# Designing an antibody against the stress protein CsbD

The target is general stress protein CsbD from Celeribacter, possibly a single domain of it: MRWSSIEDKWFRFKSKAKQEWGALSDAQLDEIAGDRDRLEREIAATYGKTPDEVRFDVSSWKERVAVA

The starting binder is an antibody Fv, with heavy-chain (VH) and light-chain (VL) variable domains: VH: EVQLVESGGGLVQPGGSLRLSCAASGFTFSSYRIHWVRQSPGKGLEWVARIRAATNSIRYADSVKGRFTISADTSKNTAYLQMNSLRAEDTAIYYCSRSDSSIGNYFDYWGQGTLVTVSS VL: DIQMTQSPILLSASVGDRVTITCRASQDIEDDLAWYQQRTNGSPRLLIYSASTLQSGVPSRFSGSRSGTDFTLTISSLQPEDEADYYCQQDYNSLLTFGAGTKVEIK

Predicted starting complex, target first:
Amino acid sequence: MRWSSIEDKWFRFKSKAKQEWGALSDAQLDEIAGDRDRLEREIAATYGKTPDEVRFDVSSWKERVAVA
Amino acid sequence: EVQLVESGGGLVQPGGSLRLSCAASGFTFSSYRIHWVRQSPGKGLEWVARIRAATNSIRYADSVKGRFTISADTSKNTAYLQMNSLRAEDTAIYYCSRSDSSIGNYFDYWGQGTLVTVSS
Amino acid sequence: DIQMTQSPILLSASVGDRVTITCRASQDIEDDLAWYQQRTNGSPRLLIYSASTLQSGVPSRFSGSRSGTDFTLTISSLQPEDEADYYCQQDYNSLLTFGAGTKVEIK
Repeated sequence: MRWSSIEDKWFRFKSKAKQEWGALSDAQLDEIAGDRDRLEREIAATYGKTPDEVRFDVSSWKERVAVA
Repeated sequence: EVQLVESGGGLVQPGGSLRLSCAASGFTFSSYRIHWVRQSPGKGLEWVARIRAATNSIRYADSVKGRFTISADTSKNTAYLQMNSLRAEDTAIYYCSRSDSSIGNYFDYWGQGTLVTVSS
Repeated sequence: DIQMTQSPILLSASVGDRVTITCRASQDIEDDLAWYQQRTNGSPRLLIYSASTLQSGVPSRFSGSRSGTDFTLTISSLQPEDEADYYCQQDYNSLLTFGAGTKVEIK
């Protein structure tokens, strides 16, 4: 699945992102609005992870939600 | 045949306003993303804004947030770029293009462009 | 911000030459890269998307490849109609950054 598809349907995918990163608030997910850079920054800040770790996590998640 | 035709460019003073139009034909307008991309000698190609009318998904480049508004009228298969508080650095050829979100933000069709000149 | 650095800025070559143009991303962008051609007085034309997928109607002498953050556009045998500016564009994030361009001239 391309990120552009996730961005277009963020209202649908933000609940799946909440399931994956439960420490992100609903307000944060609304502000992210499907912007991949912003999602990665919020995960990094909230979970104390490096940029490379977060890129890997988001890439993995992107592939899993394509199957679901 | 897919076509995108820009119009509405012209000469405007700094601080002025201008509205660009992108008339689309040959595809399901509301299902594609419509983009504005501008080109200038100083900055090259620069993505400006996009809209997908079916979902009202809108994004802006930081350089234009708060000054430009993208919109669409699906009954006319037309996208618009309302440009307010124009600056000299907004001088460019403005292209309308489209992308299929299932493939990515890759611009498979472009219009011929419309020139916007912001000068005193 | 993701910066896209193209090289060379200017390339001069003869008809029949193999031409390579490079685009380097400032971070990992996966395969999320496109190549465009713009002839004098023309609009940009999509050549390659997803780093290596040839757009419909584009001659097979054009190809794209990736090695890490380095992306290459190759023209296997330069033709007169290939004289143009070439641009890369990333689609990893919502900002859609372009490279500054490479001008290809025919000697």

Numbering runs sequentially along each chain rather than following an antibody scheme. The binder's heavy chain mainly faces the target's N-terminal stretch, including Ser4, Glu7 and Asp8. Its light chain meets target Arg2 and a mixed-charge helical surface bearing Arg36, Asp37, Glu40, Arg55 and Lys62.

All structures and binding outcomes here are computed predictions, not measurements. Each variant is built on and compared with the template, the best design so far. Binder residues are marked heavy-chain or light-chain.

## Variant 1

Q: What happens on swapping heavy-chain serine 102 to valine and light-chain serine 50 to leucine?

A: The variant underperforms in silico and is dropped. Both serines only graze target Arg2, with heavy-chain Ser102 also near target Ser5. No reliable pose emerges afterward. Greasy side chains may suit this polar edge poorly, but there are no new contacts to confirm it.

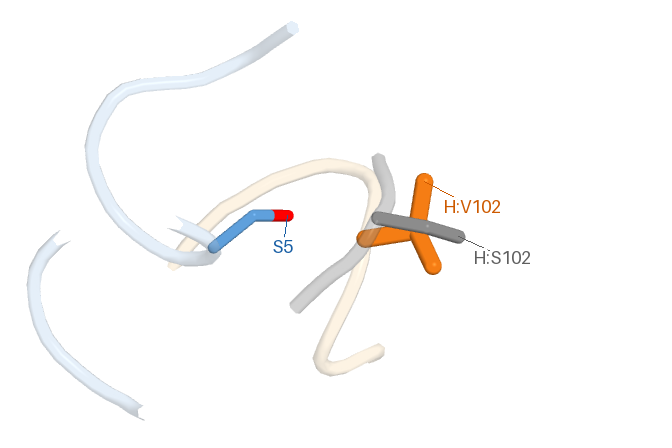
Heavy-chain serine 102 to valine is shown near target Ser5, with the old side chain gray, the new one orange and target residues blue. In every panel, a dashed line is a polar contact in that particular model; a bond that most other predictions lack is treated as absent in the text.

## Variant 2

Q: How does the design fare with heavy-chain arginine 33 to serine, heavy-chain serine 102 to tyrosine and light-chain tyrosine 92 to aspartate?

A: It underperforms badly in silico, and the template stays. Heavy-chain Arg33 had salt-bridged target Glu7 and Asp8, and light-chain Tyr92 had rested on target Arg36 and Glu40, hydrogen-bonding the latter. Position 102 made little contact. The variant cannot be placed with confidence, plausibly because both chains lose an anchor.

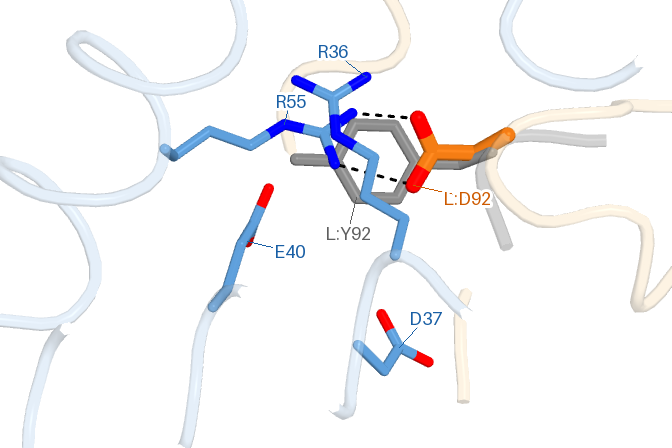
Light-chain tyrosine 92 to aspartate is shown with target Arg36, Asp37, Glu40 and Arg55.

## Variant 3

Q: What follows from heavy-chain arginine 52 to asparagine and heavy-chain isoleucine 103 to valine?

A: This pair outperforms in silico and enters the template. In CDR-H2, Asn52 trades a salt bridge with target Asp8 for a hydrogen bond and close packing. In CDR-H3, the backbone hydrogen bond of residue 103 moves from target Arg2 to Ser4. Heavy-chain Arg33 already pairs with Asp8, so a compact neutral donor may fit better than a second arginine.

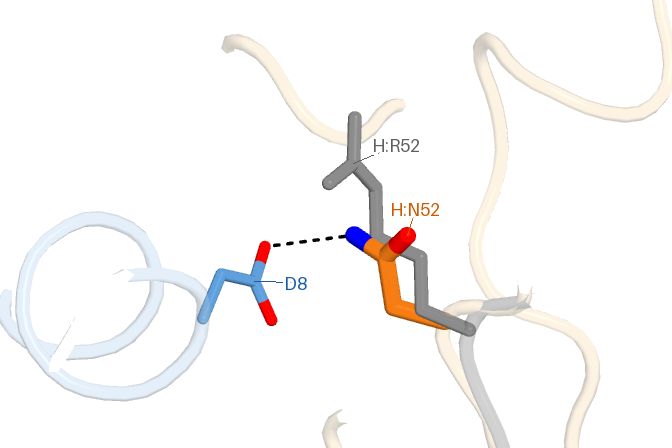
Heavy-chain arginine 52 to asparagine is shown beside target Asp8.

## Variant 4

Q: What is the effect of heavy-chain serine 102 to aspartate with light-chain aspartate 32 to glutamate?

A: The variant outperforms in silico, so both swaps carry forward. Position 102 has no stable contact before or after, and light-chain Glu32 only brushes target Arg2 and Lys62, where aspartate had salt-bridged Arg2. These contacts do not explain the gain.

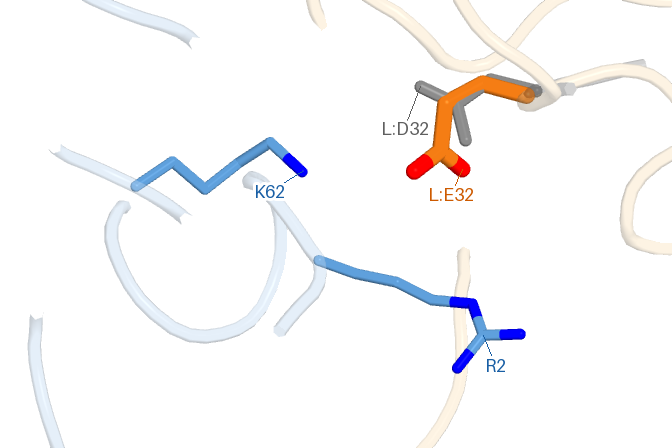
Light-chain aspartate 32 to glutamate is shown with target Arg2 and Lys62.

## Variant 5

Q: How do heavy-chain tyrosine 106 to leucine and light-chain glutamate 32 to tyrosine compare with the template?

A: They underperform in silico and are discarded. Heavy-chain position 106 loses its faint touch on target Arg2. Light-chain Tyr32 lies against that arginine and light-chain Asp91 gains a salt bridge to it, but light-chain Glu30 loses its bridge to target Arg36. Removing an acid from beside this basic patch may cost more than the ring adds.

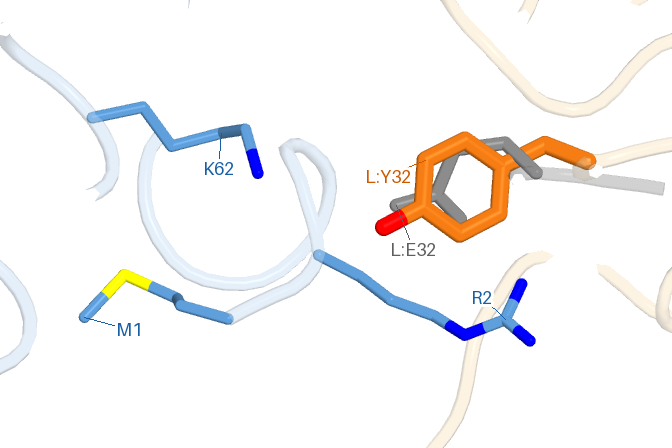
Light-chain glutamate 32 to tyrosine is shown with target Met1, Arg2 and Lys62.

## Variant 6

Q: What comes of heavy-chain asparagine 105 to aspartate, light-chain glutamate 32 to aspartate and light-chain serine 52 to threonine?

A: The trio underperforms in silico and is not kept. Heavy-chain Asp105 gains a hydrogen bond to target Ser4, light-chain Asp32 restores the salt bridge to target Arg2, and light-chain position 52 stays out of contact. Elsewhere, heavy-chain Val103 loses its backbone bond to Ser4 and light-chain Asn93 stops packing on target Asp37. These losses may offset the gains.

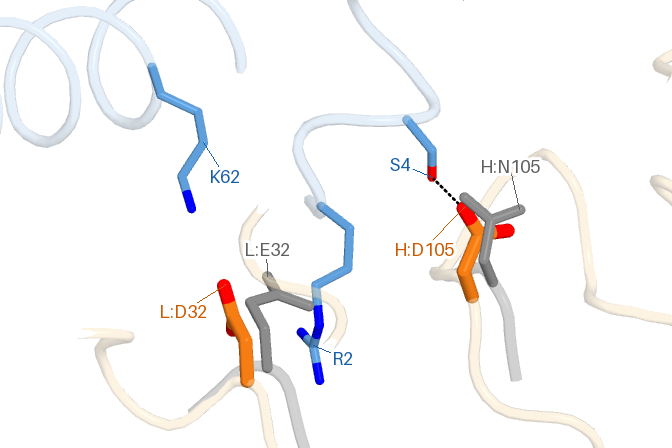
Light-chain glutamate 32 to aspartate and heavy-chain asparagine 105 to aspartate are shown with target Arg2, Ser4 and Lys62.

## Variant 7

Q: Where do heavy-chain asparagine 52 to alanine and light-chain glutamine 27 to tryptophan leave the design?

A: It underperforms by a wide margin in silico, leaving the template unchanged. Heavy-chain Ala52 cannot make asparagine's hydrogen bond and scarcely reaches target Asp8. Light-chain Trp27 leans on target Arg55 just as glutamine did. The lost bond is the likelier cause, though the bulky tryptophan may contribute.

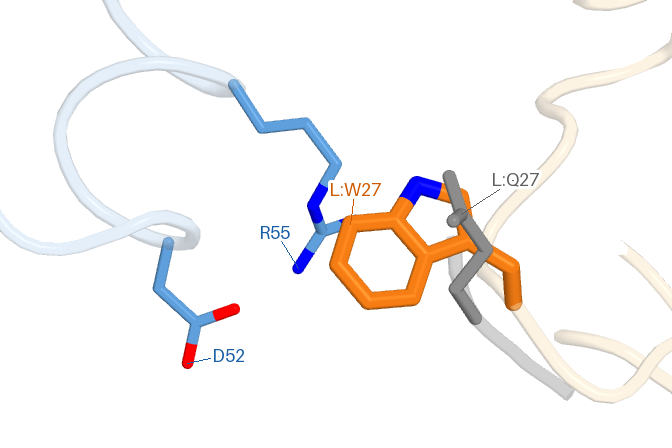
Light-chain glutamine 27 to tryptophan is shown with target Asp52 and Arg55.

## Variant 8

Q: What results from heavy-chain arginine 33 to threonine and heavy-chain arginine 59 to glycine?

A: In silico, the variant underperforms, and neither swap stays. Thr33 offers target Asp8 a hydrogen bond in place of a salt bridge, while Gly59 gives up bridges to target Glu7 and Asp35. This acidic surface probably needs the reach and positive charge of at least one of these arginines.

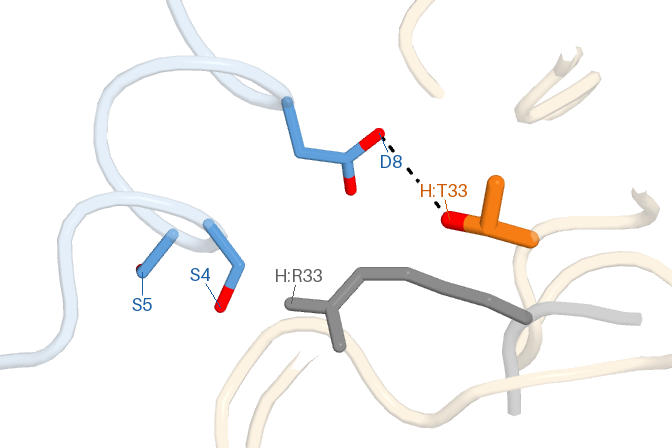
Heavy-chain arginine 33 to threonine is shown with target Ser4, Ser5 and Asp8.

## Variant 9

Q: How does heavy-chain serine 57 to asparagine perform alongside light-chain asparagine 93 to arginine?

A: The combination underperforms in silico and is set aside. Heavy-chain Ser57 had nestled against target Asp8, which Asn57 only skims. Light-chain Asn93 had hydrogen-bonded target Asp37. Arg93 salt-bridges Asp37 and Glu40 but also approaches target Arg36 and Arg55, so repulsion may cancel the attraction.

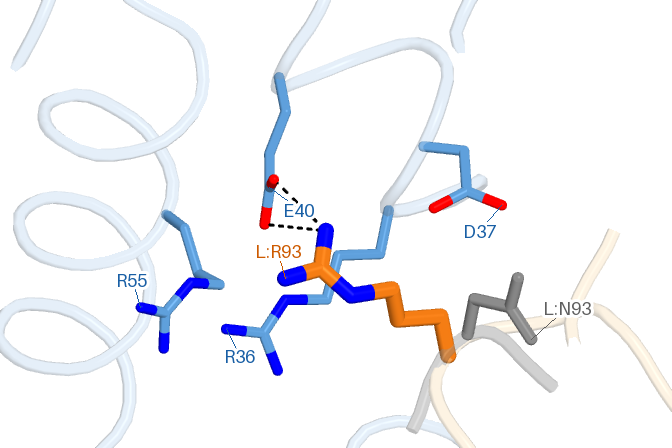
Light-chain asparagine 93 to arginine is shown with target Arg36, Asp37, Glu40 and Arg55.

## Variant 10

Q: What do heavy-chain arginine 59 to proline and light-chain serine 94 to valine do?

A: They underperform severely in silico and are dropped. Heavy-chain Arg59 had salt-bridged target Glu7 and Asp35, and light-chain Ser94 had hydrogen-bonded Glu7. No dependable pose is found. Neither new side chain can donate a hydrogen bond, so Glu7 presumably loses two partners, and proline may also distort the backbone.

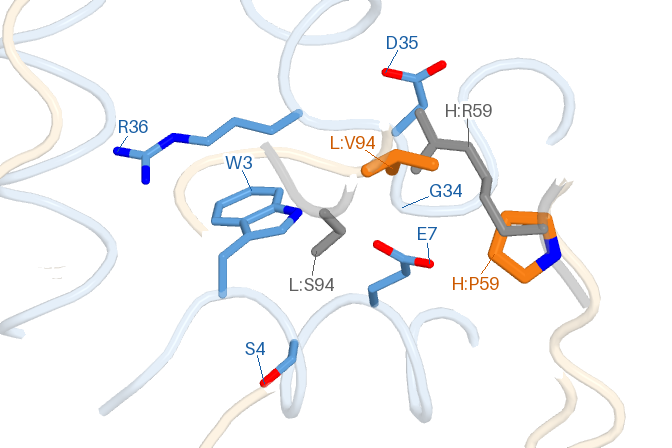
Light-chain serine 94 to valine and heavy-chain arginine 59 to proline are laid onto the earlier design's pose, near target Ser4, Glu7, Asp35 and Arg36.

## Variant 11

Q: What is the outcome of heavy-chain valine 103 to asparagine with light-chain tyrosine 92 to aspartate?

A: The template holds, as this variant underperforms in silico. Heavy-chain Asn103 keeps the backbone bond to target Ser4. Light-chain Asp92, however, loses tyrosine's packing on target Arg36 and its hydrogen bonds to Arg36 and Glu40. Light-chain Glu30 also lets go of target Arg36 and Ser59, suggesting that the ring helps seat this side of the interface.

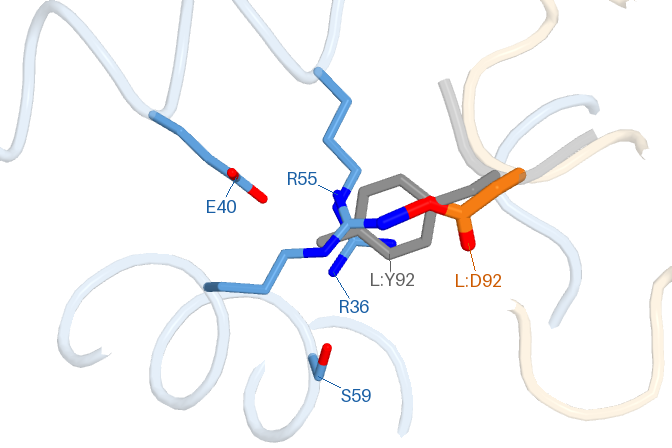
Light-chain tyrosine 92 to aspartate is shown with target Arg36, Glu40, Arg55 and Ser59.

## Variant 12

Q: What happens with heavy-chain threonine 55 to isoleucine, light-chain serine 50 to asparagine and light-chain aspartate 91 to asparagine?

A: Together they outperform in silico and form the new template. Heavy-chain Ile55 packs against target Asp8, where threonine had bonded to the backbone. Light-chain Asn50 keeps serine's hydrogen bond to target Arg2 and adds packing, while light-chain position 91 loses a faint touch on target Ser4. Heavy-chain Arg33 regains its salt bridge to target Glu7. A snugger fit may explain the gain, though no swap is isolated.

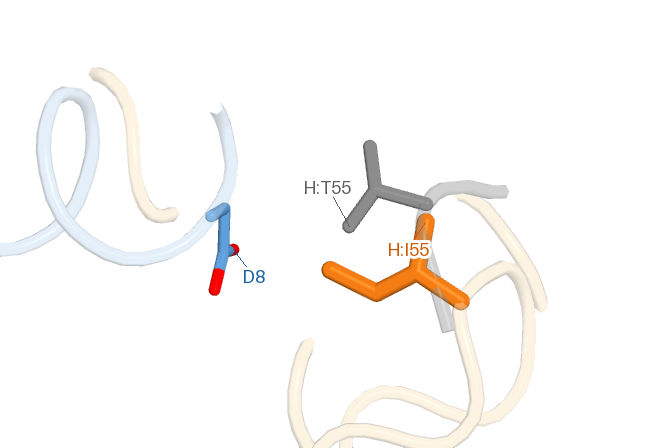
Heavy-chain threonine 55 to isoleucine is shown beside target Asp8.

## Variant 13

Q: How does the design respond to heavy-chain arginine 33 to isoleucine and heavy-chain serine 101 to aspartate?

A: It underperforms heavily in silico, and both swaps are discarded. Arg33 had bridged target Glu7 and Asp8, while Ser101 had hydrogen-bonded target Ser4, Ser5 and Asp8. The new pose is too uncertain to read, but removing a positive charge and adding a negative one likely clashes with this acidic patch.

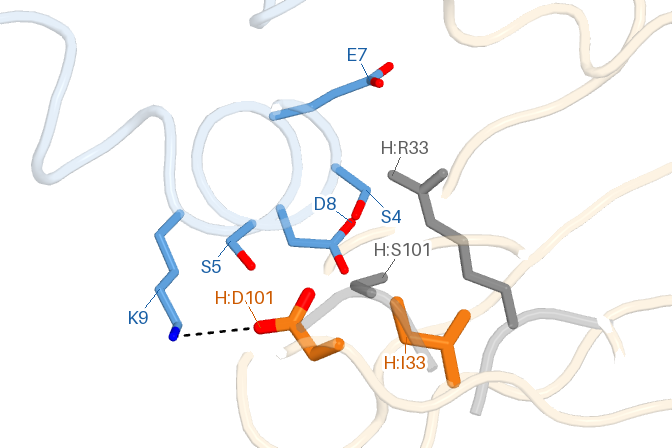
Heavy-chain serine 101 to aspartate and arginine 33 to isoleucine are shown with target Ser4, Ser5, Glu7, Asp8 and Lys9.

## Variant 14

Q: What about heavy-chain asparagine 52 to lysine with heavy-chain serine 101 to aspartate?

A: This variant underperforms markedly in silico and is not adopted. Lys52 turns a hydrogen bond with target Asp8 into a salt bridge. Asp101 keeps the backbone bond to target Ser4, but loses those to Ser5 and Asp8 and puts its negative charge beside Asp8. That repulsion is a plausible cause, and lysine may also fit less well than asparagine.

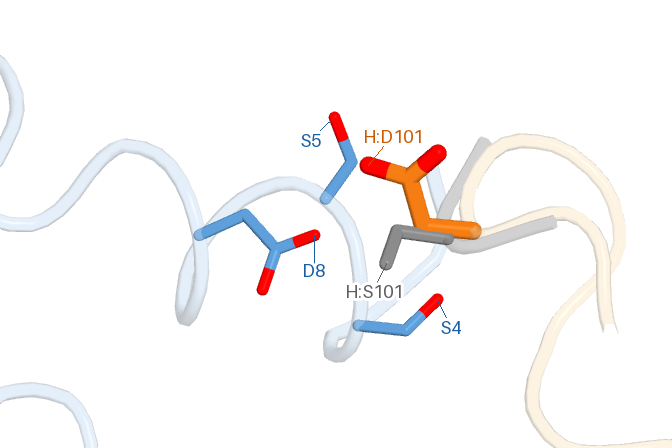
Heavy-chain serine 101 to aspartate is shown with target Ser4, Ser5 and Asp8.

## Variant 15

Q: What follows from heavy-chain serine 31 to aspartate, heavy-chain asparagine 105 to aspartate and light-chain glutamate 32 to aspartate?

A: The set outperforms in silico and becomes the template. Heavy-chain position 31 remains out of contact, and heavy-chain position 105 still just grazes target Ser4. Light-chain Glu32 had by now bridged target Arg2 and Lys62, whereas Asp32 bridges only Arg2. The contacts leave the gain unexplained. Two of these swaps also appear in variant 6, so their effect seems to depend on the accompanying changes.

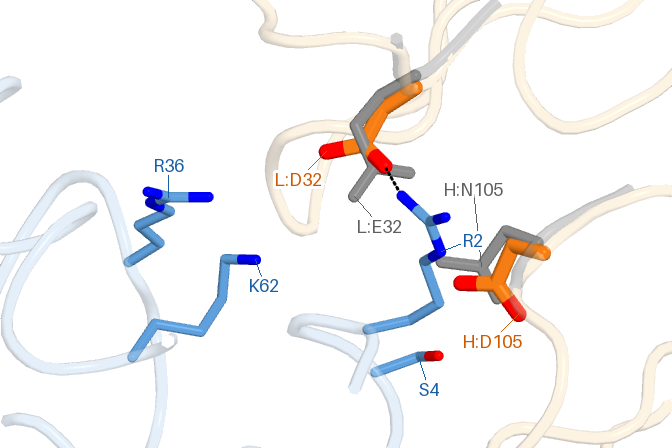
Light-chain glutamate 32 to aspartate and heavy-chain asparagine 105 to aspartate are shown with target Arg2, Ser4, Arg36 and Lys62.

## Variant 16

Q: How do light-chain tyrosine 92 to arginine and light-chain asparagine 93 to aspartate fare?

A: They underperform in silico, so the template stands. Arg92 salt-bridges target Glu40 but sits close to target Arg36 and Arg55. Asp93 replaces a hydrogen bond to target Asp37 with an encounter between like charges. With acids and bases so intermingled, neutral polar side chains seem the better match.

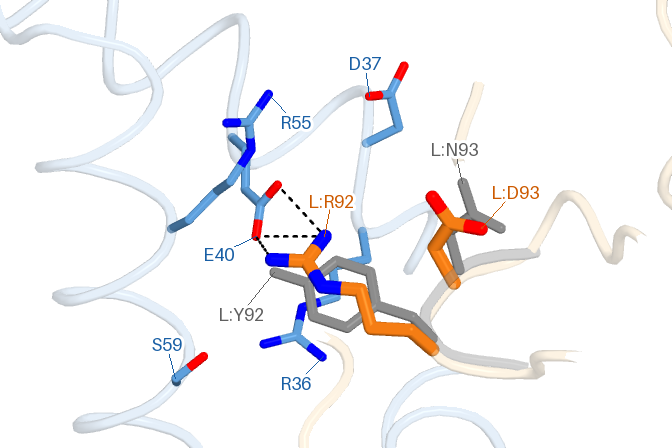
Light-chain tyrosine 92 to arginine and asparagine 93 to aspartate are shown with target Arg36, Asp37, Glu40, Arg55 and Ser59.

## The final design

Variant 15 is the best overall, far outperforming the start in silico with a confidently predicted interface. It carries heavy-chain Asp31, Asn52, Ile55, Asp102, Val103 and Asp105, plus light-chain Asn50 and Asn91. Light-chain position 32 is back to aspartate.

Its sequence is: VH: EVQLVESGGGLVQPGGSLRLSCAASGFTFSDYRIHWVRQSPGKGLEWVARINAAINSIRYADSVKGRFTISADTSKNTAYLQMNSLRAEDTAIYYCSRSDSDVGDYFDYWGQGTLVTVSS VL: DIQMTQSPILLSASVGDRVTITCRASQDIEDDLAWYQQRTNGSPRLLIYNASTLQSGVPSRFSGSRSGTDFTLTISSLQPEDEADYYCQQNYNSLLTFGAGTKVEIK

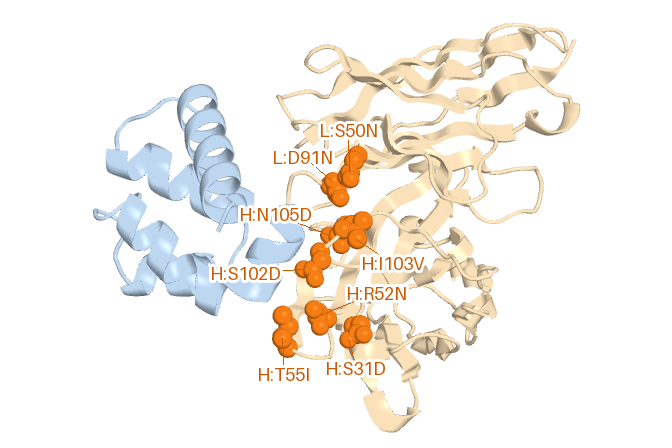
The final complex is shown with the target pale blue, the binder pale orange and side chains that differ from the start as orange spheres.

## What this target wants

Every variant combines swaps, so preferences at single positions are inferences.

Around target Glu7 and Asp8, the predictions favor arginines at heavy-chain positions 33 and 59, with heavy-chain Arg50 also bridging Glu7. Compact neutral donors complete the patch: heavy-chain Asn52 and Ser101, and light-chain Ser94. Heavy-chain Ile55 adds packing, and Ser101 also holds target Ser4 and Ser5.

The target's basic residues are best met in these models by acids. Light-chain Glu30 pairs with Arg36 and Lys62, light-chain Asp32 with Arg2, and heavy-chain Asp102, in the final model, with Lys9. Light-chain Asn50 adds a polar contact with Arg2. Over the mixed charges of target Arg36, Asp37 and Glu40, the predictions favor neutral light-chain Tyr92 and Asn93.

They disfavor removing heavy-chain Arg33 or Arg59, placing an acid at heavy-chain position 101, and putting a charge at light-chain position 92 or 93. A new salt bridge is no guarantee of better predicted binding, especially when it brings like charges together.